A binder at this site had to satisfy several kinds of chemistry in a small space. The edge of a β-strand offered backbone hydrogen bonds, hydrophobic side chains lay between that strand and a helix, and charged groups, mostly basic, bordered them. The target was the eukaryotic protein 2313_t:CDS:1, possibly represented by a single domain, and the binder was a nanobody (VHH) of 119 residues. All structures and binding outcomes described here were computed from models, and none was measured.

Target sequence: MSEQQANNSTNTSQAADDKKEGAEHINLKVVGNDHNEVFFKIKRTTQLKKLMEAYCERQGKAMASVRFLYDGERIQAHHTPAELDMEDGDAIDVMVEQLGGAVSF

Starting nanobody: QVQLVESGGGLVQAGGSLRLSCGASGTVIGVKSVGWYRQASGKQRELVASIIGDDMMYYADSVKGRFTISRDNAKNTVYLQMNSLKPEDTAVYYCKASIYERGILVDYWGQGTQVTVSS

Predicted complex (target, then binder):
């Protein structure tokens, strides 16, 4: 029964210091291009689609308008934190999808 | 039809702790999410924490590290453990459940419980 392994000054872990969640859940920080941060705690086996949808709903953004990056690589909806070897306290970057070239003539 | 009842509010000194409970009456099946919102006097209601399914939680930046949302499915109850309370946490706290009913997502709100944190 331990807190998370987050050894950072922000102390984003331990949300439930009464239960070991580090084995099943990790804390992830989702960072928008405006530098705002949204914090999620998620099971390592949950598809990141769920996190991406929750972020977009919270921020009032359409899923199609953004992309999510981990270590510079695009996250696919079916990925899980475990598949991407994410660790407690890791960050996901949100970038604006480049608008498609709908150029009218 | 689901009815939500919050409990556990009260007066507490800064630095103290409270645990809020959100109990549901009736049969509760298909819960997508349960969230805790708060509304301070003169302010808009804001989302504080939510549990989505039983595998993901969200926390507002202002409470991260201090508040913990959890769920006891056996009791049909969602808890908000609030530690290191500050005067700015003073508000009426509301529980909202989003539940699938016949394939439609329906929101239910409790009546709220007052939390007052004195300095």
């Amino acid at each position: 029964m331990s807190e998370q392994q987050a050894n950072n000054s922000t102390n984003t872990s331990q949300a439930a210091d009464d239960k070991k969640e580090g084995a099943e859940h990790i804390n992830l920080k989702v960072v928008g291009n405006d530098h705002n941060e949204v914090f999620f705690k998620i099971k390592r086996t949950t598809q990141l689609k769920k996190l991406m949808e929750a972020y977009c709903e919270r921020q009032g953004k359409a899923m199609a308008s953004v992309r999510f990056l981990y270590d510079g690589e695009r996250i696919q909806a079916h990925h899980t934190p475990a598949e991407l070897d994410m660790e407690d306290g890791d960050a996901i970057d949100v970038m604006v999808e480049q608008l498609g070239g709908a150029v009218s003539f | 039809q689901v009815q939500l009842v919050e409990s556990g509010g009260g007066l507490v000194q800064a630095g103290g702790s409270l645990r809020l409970s959100c109990g549901a009456s009736g049969t509760v099946i298909g819960v997508k999410s349960v969230g805790w919102y708060r509304q301070a006097s003169g302010k808009q209601r804001e989302l504080v924490a939510s549990i989505i399914g039983d595998d993901m939680m969200y926390y507002a930046d202002s409470v991260k590290g201090r508040f913990t949302i959890s769920r006891d499915n056996a009791k049909n109850t969602v808890y908000l453990q609030m530690n290191s309370l500050k005067p700015e946490d003073t508000a009426v706290y509301y529980c909202k459940a989003s539940i699938y009913e016949r394939g439609i997502l329906v929101d239910y709100w409790g009546q709220g419980t007052q939390v007052t944190v004195s300095s």

Residues were numbered sequentially along each chain, without an antibody numbering scheme. In the starting model, binder CDR2 ran alongside the target strand and made backbone hydrogen bonds with target F39, K41 and K43. It also reached K50, L51 and R58 on the target helix. From the binder framework, L47 touched target R58, while D61 and K64 touched target F39. Each trial made one replacement in the binder and was compared with the reference, meaning the best design up to that point.

Trial 1 made the replacement Y59L in CDR2, where the tyrosine shared a backbone hydrogen bond with target F39. Relative to the reference, Y59L was predicted to bind worse. The variant could not be placed reliably on the target. Leucine has the same backbone groups as tyrosine, so the loss probably lay with the side chain, whose ring may have helped to hold this stretch of CDR2 in position.

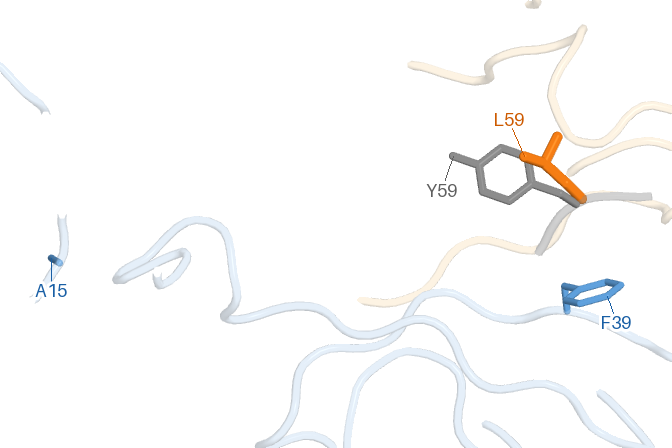
Y59L near target A15 and F39, with the old side chain in gray, the new one in orange and target residues in blue. Throughout, dashed lines are the polar contacts of just the one model drawn; only those that persist from model to model count as bonds in the text.

Trial 2 introduced D54E at a CDR2 aspartate that only grazed target H25 and K43. For predicted binding, the replacement was harmful, and the model of the complex was uncertain. The charge was unchanged and the original contacts were faint, so they offered little explanation. The shorter side chain may have better suited the shape of the loop.

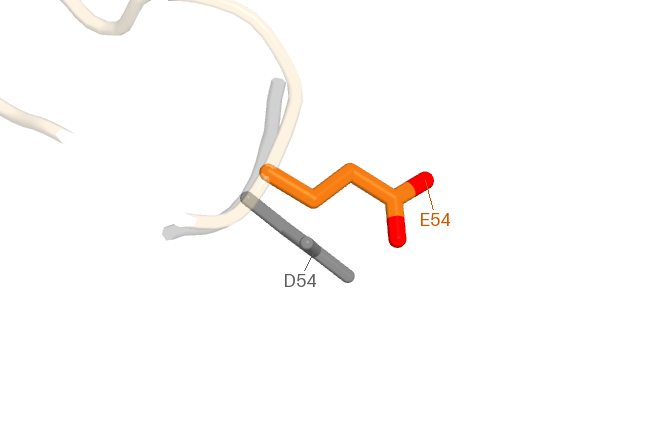
Close-up of D54E, with no target residue near enough to be drawn.

Trial 3 tested D55Q. This CDR2 aspartate formed a salt bridge with target K50 and a hydrogen bond with target T46, lay against T46 and K43, and paired its backbone with that of K43. With D55Q, modelled binding got worse. No dependable binding arrangement emerged. Glutamine can make hydrogen bonds, but it is longer and neutral, and the loss of a negative charge beside the target lysines was a likely cause.

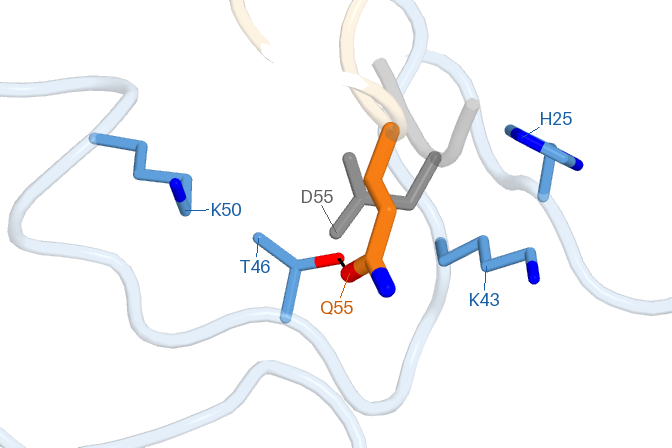
D55Q with target H25, K43, T46 and K50.

Trial 4 made the replacement M57L in CDR2. The methionine rested against target K41 and was hydrogen-bonded to it, backbone to backbone. M57L weakened predicted binding and left the nanobody's position in doubt. Both residues are hydrophobic, which suggested that shape mattered: a flexible, unbranched chain may lie along the lysine more easily than a branched one.

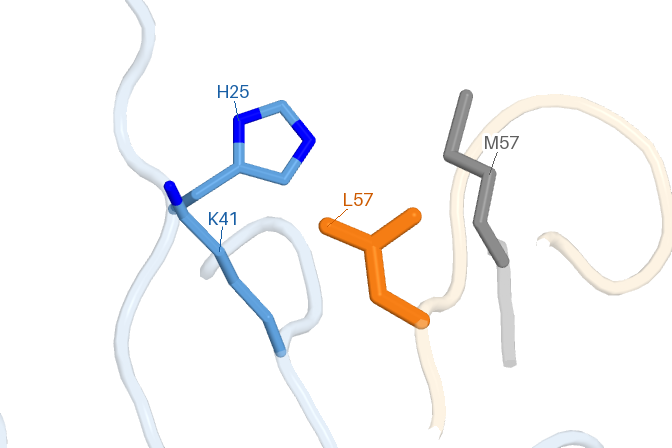
M57L with target H25 and K41.

Trial 5 introduced M56Q. This CDR2 methionine sat in a pocket between strand and helix, lined by target F40, I42, K50 and L51. The variant was expected to bind worse than the reference. Its contacts could not be assigned with confidence. Glutamine is about as long as methionine, but burying its amide among largely nonpolar groups would probably cost hydrogen bonds to water without replacing them.

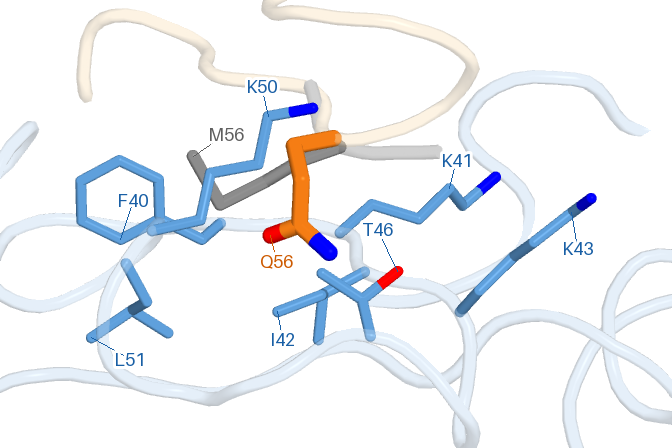
M56Q laid onto the earlier design's pose, with target residues including F40, I42, K50 and L51.

Trial 6 tested Y59F, at the tyrosine whose backbone paired with target F39. The replacement was beneficial for predicted binding, and it was carried into the reference. F59 kept the same backbone hydrogen bond and gained no new contact, so the contacts did not account for the improvement. Taken with Y59L, the result suggested that the aromatic ring was useful and its hydroxyl dispensable.

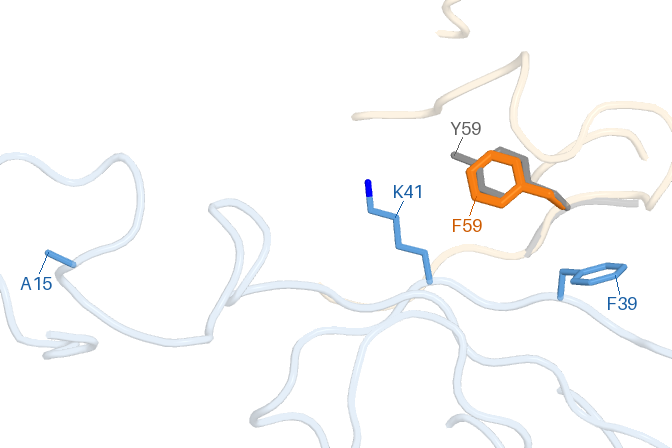
Y59F with target A15, F39 and K41.

Trial 7 made the replacement G53Q at a CDR2 glycine in marginal contact with target K50. Computed binding became much worse, and no credible complex was obtained. Glycine fits tight spaces and allows backbone angles that other residues disfavor. A glutamine may therefore have crowded the target lysine or distorted the turn leading to binder D55 and M56.

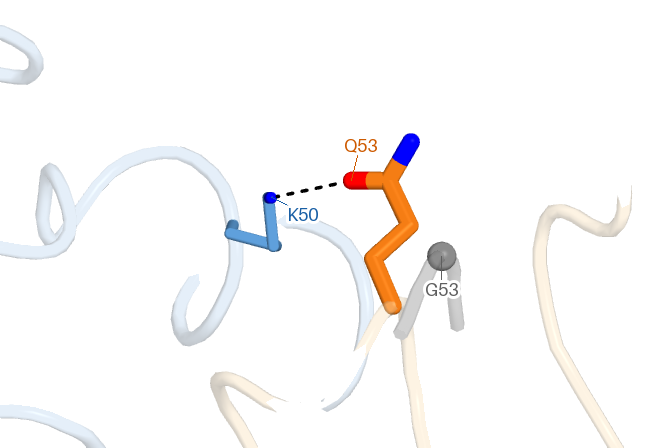
G53Q with target K50.

Trial 8 introduced M56W at the methionine enclosed by target F40, I42, K50 and L51. This replacement greatly weakened predicted binding. The nanobody had no well-defined placement. Tryptophan is hydrophobic, but its rigid double ring was probably too large for the pocket and could have forced CDR2 away from the target strand.

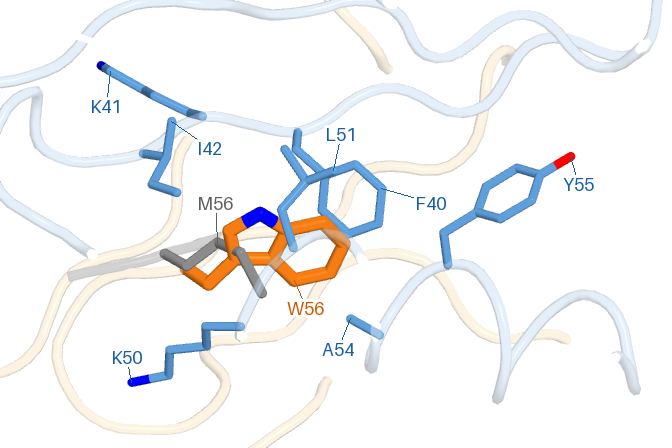
M56W laid onto the earlier design's pose, with target residues including F40, I42, L51, A54 and Y55.

Trial 9 tested D55M. In the reference, the aspartate touched target K43, T46 and K50, with a backbone hydrogen bond to the first, a hydrogen bond to the second and a salt bridge to the third. D55M was predicted to bind far worse than the reference. The modelled interface was unreliable. Methionine offers neither a charge nor a good hydrogen-bonding group, and together with D55Q the result pointed to a need for the carboxylate.

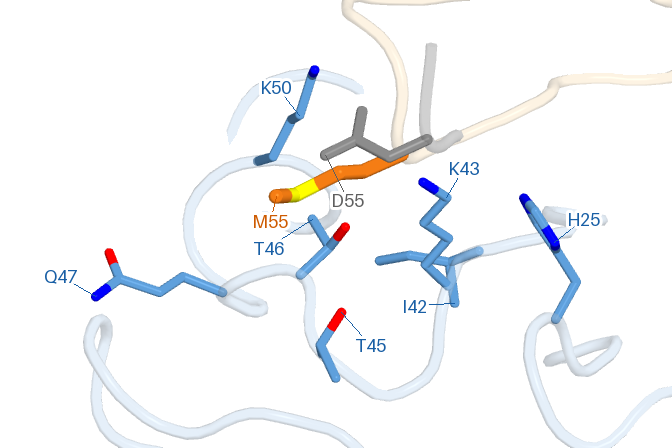
D55M laid onto the earlier design's pose, with target residues including K43, T46 and K50.

Trial 10 made the replacement I52R in CDR2. The isoleucine lay against target K50 and was hydrogen-bonded to it through the binder backbone. For modelled binding, I52R was very harmful, and no convincing pose was found. The arginine would have brought a positive charge close to the target lysine, so repulsion and the loss of a nonpolar contact were plausible reasons.

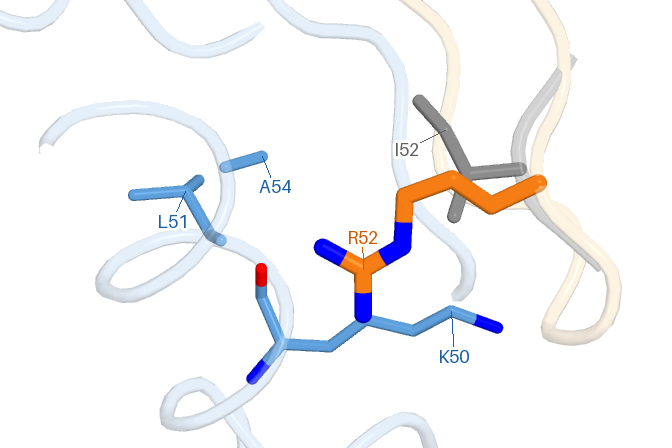
I52R laid onto the earlier design's pose, with target K50, L51 and A54.

Trial 11 introduced F59Q at the phenylalanine that paired its backbone with target F39. Predicted binding fell sharply with this replacement. The geometry of the complex remained unresolved. Glutamine is neither aromatic nor hydrophobic, and it probably gave this end of the paired strand little of the support that a ring could provide.

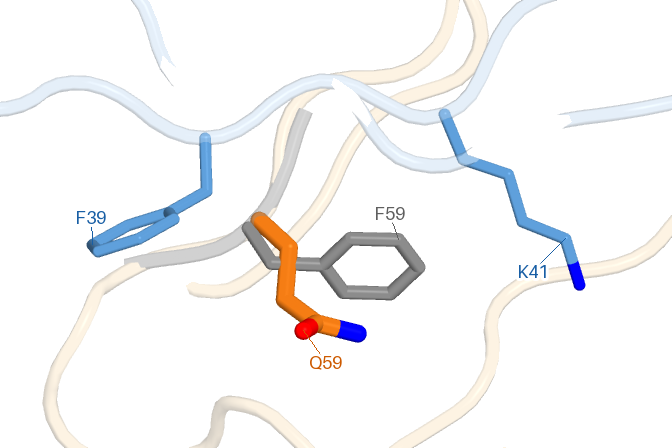
F59Q laid onto the earlier design's pose, with target F39 and K41.

Trial 12 tested I52F, at the isoleucine that touched target K50 and bonded to it through the backbone. I52F improved predicted binding and joined Y59F in the reference. F52 retained the hydrogen bond to K50, but its close packing shifted to A54 on the target helix. Binder D54 also gained a backbone hydrogen bond to target H25. The small target alanine probably left room for a broad, uncharged ring, and a minor adjustment of the loop may have contributed.

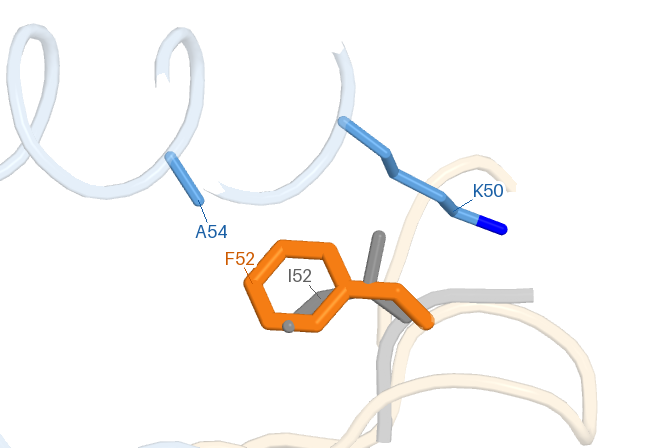
I52F with target K50 and A54.

Trial 13 made the replacement M56F, at the methionine in contact with target F40, I42, K50 and L51. Compared with the reference, the variant was expected to bind much worse. It could not be docked with any certainty. Although smaller than tryptophan, phenylalanine is also flat and rigid, and the two results suggested that the pocket had no room for an aromatic ring.

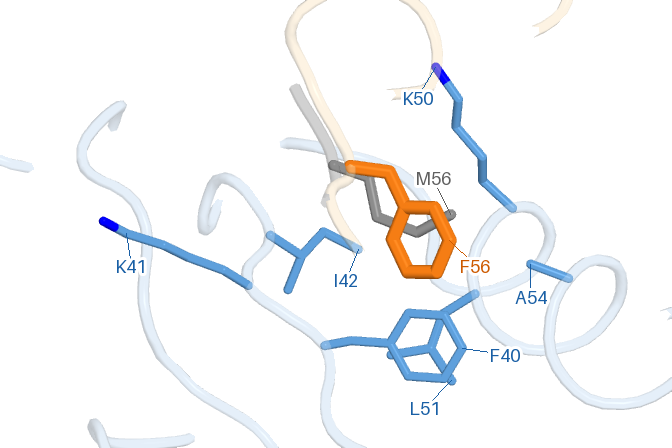
M56F laid onto the earlier design's pose, with target residues including F40, I42, K50 and L51.

Trial 14 introduced K32Y in CDR1, where the lysine of the current reference formed a salt bridge with target E57. The replacement was detrimental to computed binding. Y32 made no lasting contact with the target, although binder F52 now lay against target K50 as well. That additional contact apparently did not make up for the lost charge pair.

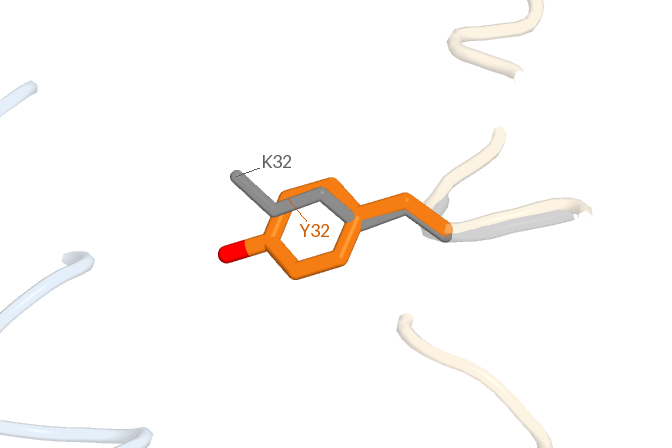
K32Y, with the old binder laid onto the new pose and no target residue near enough to be drawn.

Trial 15 tested F59M, at the phenylalanine whose backbone was hydrogen-bonded to target F39. With F59M, predicted binding got worse. M59 preserved that bond, but the backbone hydrogen bond from binder F52 to target K50 was lost. As with leucine, a hydrophobic side chain was not enough, and the distant loss hinted that the ring helped to position CDR2 as a whole.

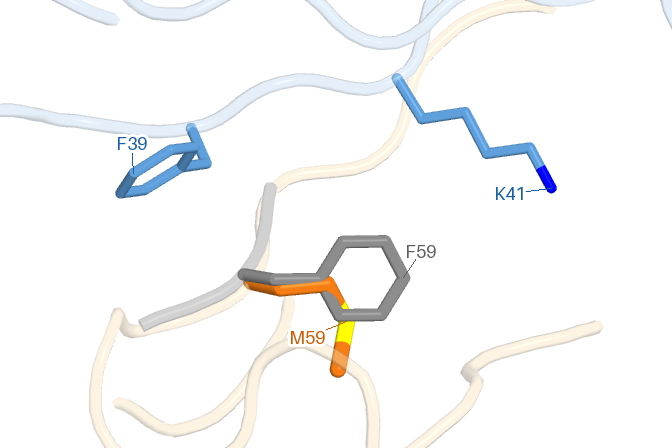
F59M with target F39 and K41.

Trial 16 made the replacement M57F. The methionine now touched target H25 as well as K41, and still paired its backbone with K41. M57F substantially weakened modelled binding. F57 made the same contacts, which therefore did not explain the result. A preference for a slender, flexible side chain would fit both this trial and M57L, but remained an inference.

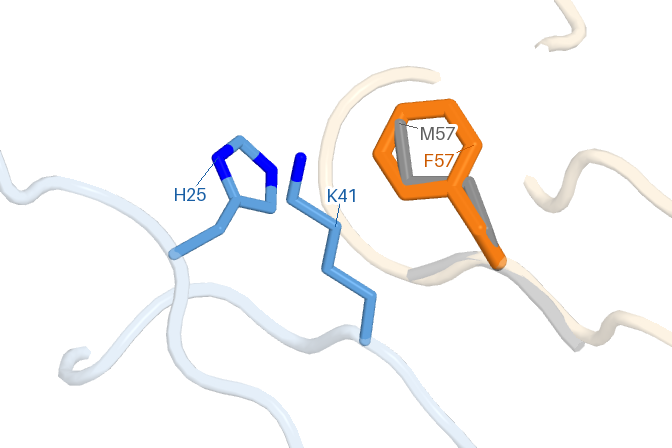
M57F with target H25 and K41.

Trial 17 introduced M56L at the methionine in the pocket of target F40, I42, K50 and L51. Relative to the reference, M56L was predicted to bind better, and it was retained. L56 touched the same target residues. Leucine is nonpolar, unlike glutamine, and more compact than the aromatic residues. It may have filled the pocket more closely than methionine, or given up less flexibility on binding.

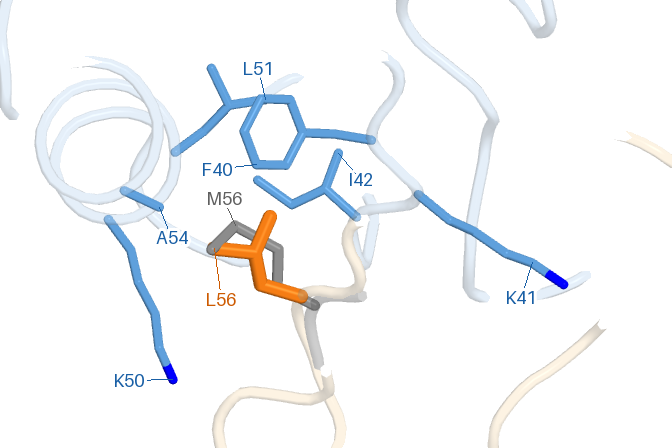
M56L with target F40, K41, I42, K50, L51 and A54.

The best design overall combined I52F, M56L and Y59F, all in CDR2. It was predicted to bind far better than the starting nanobody, and its interface was modelled with confidence.

Final nanobody: QVQLVESGGGLVQAGGSLRLSCGASGTVIGVKSVGWYRQASGKQRELVASIFGDDLMYFADSVKGRFTISRDNAKNTVYLQMNSLKPEDTAVYYCKASIYERGILVDYWGQGTQVTVSS

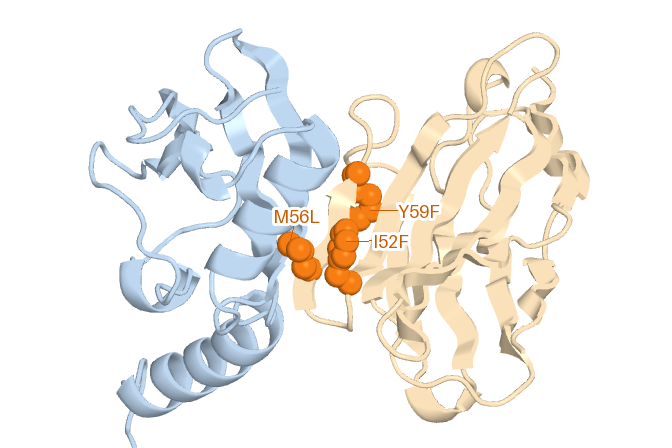
The whole final complex, with the target in pale blue, the binder in pale orange and the side chains that differ from the start as orange spheres.

The predictions favored a binder whose CDR2 paired with the target strand, through the backbones of positions 55, 57 and 59 opposite target K43, K41 and F39. On that frame, they favored a medium-sized aliphatic residue at binder position 56, with leucine ahead of methionine, to fill the pocket of target F40, I42, K50 and L51. Phenylalanine did best at position 52, against target A54, and at position 59, while methionine did best at position 57. The preferred charges complemented the target's: binder D55 faced target K50 and T46, and binder K32 faced target E57. In the loop, G53 and D54 were each preferred to the one alternative tried. Binder Y58, which lay against target V38 and F40 and hydrogen-bonded to target R58 in the final model, was never varied, nor were the framework residues D61 and K64 beside target F39, so their requirements remained unknown.

The predictions argued against polar or aromatic side chains at binder position 56, nonaromatic ones at 59, and branching or a ring at 57. They also disfavored arginine at 52, longer side chains at 53 and 54, and removal of the charge at 32 or 55.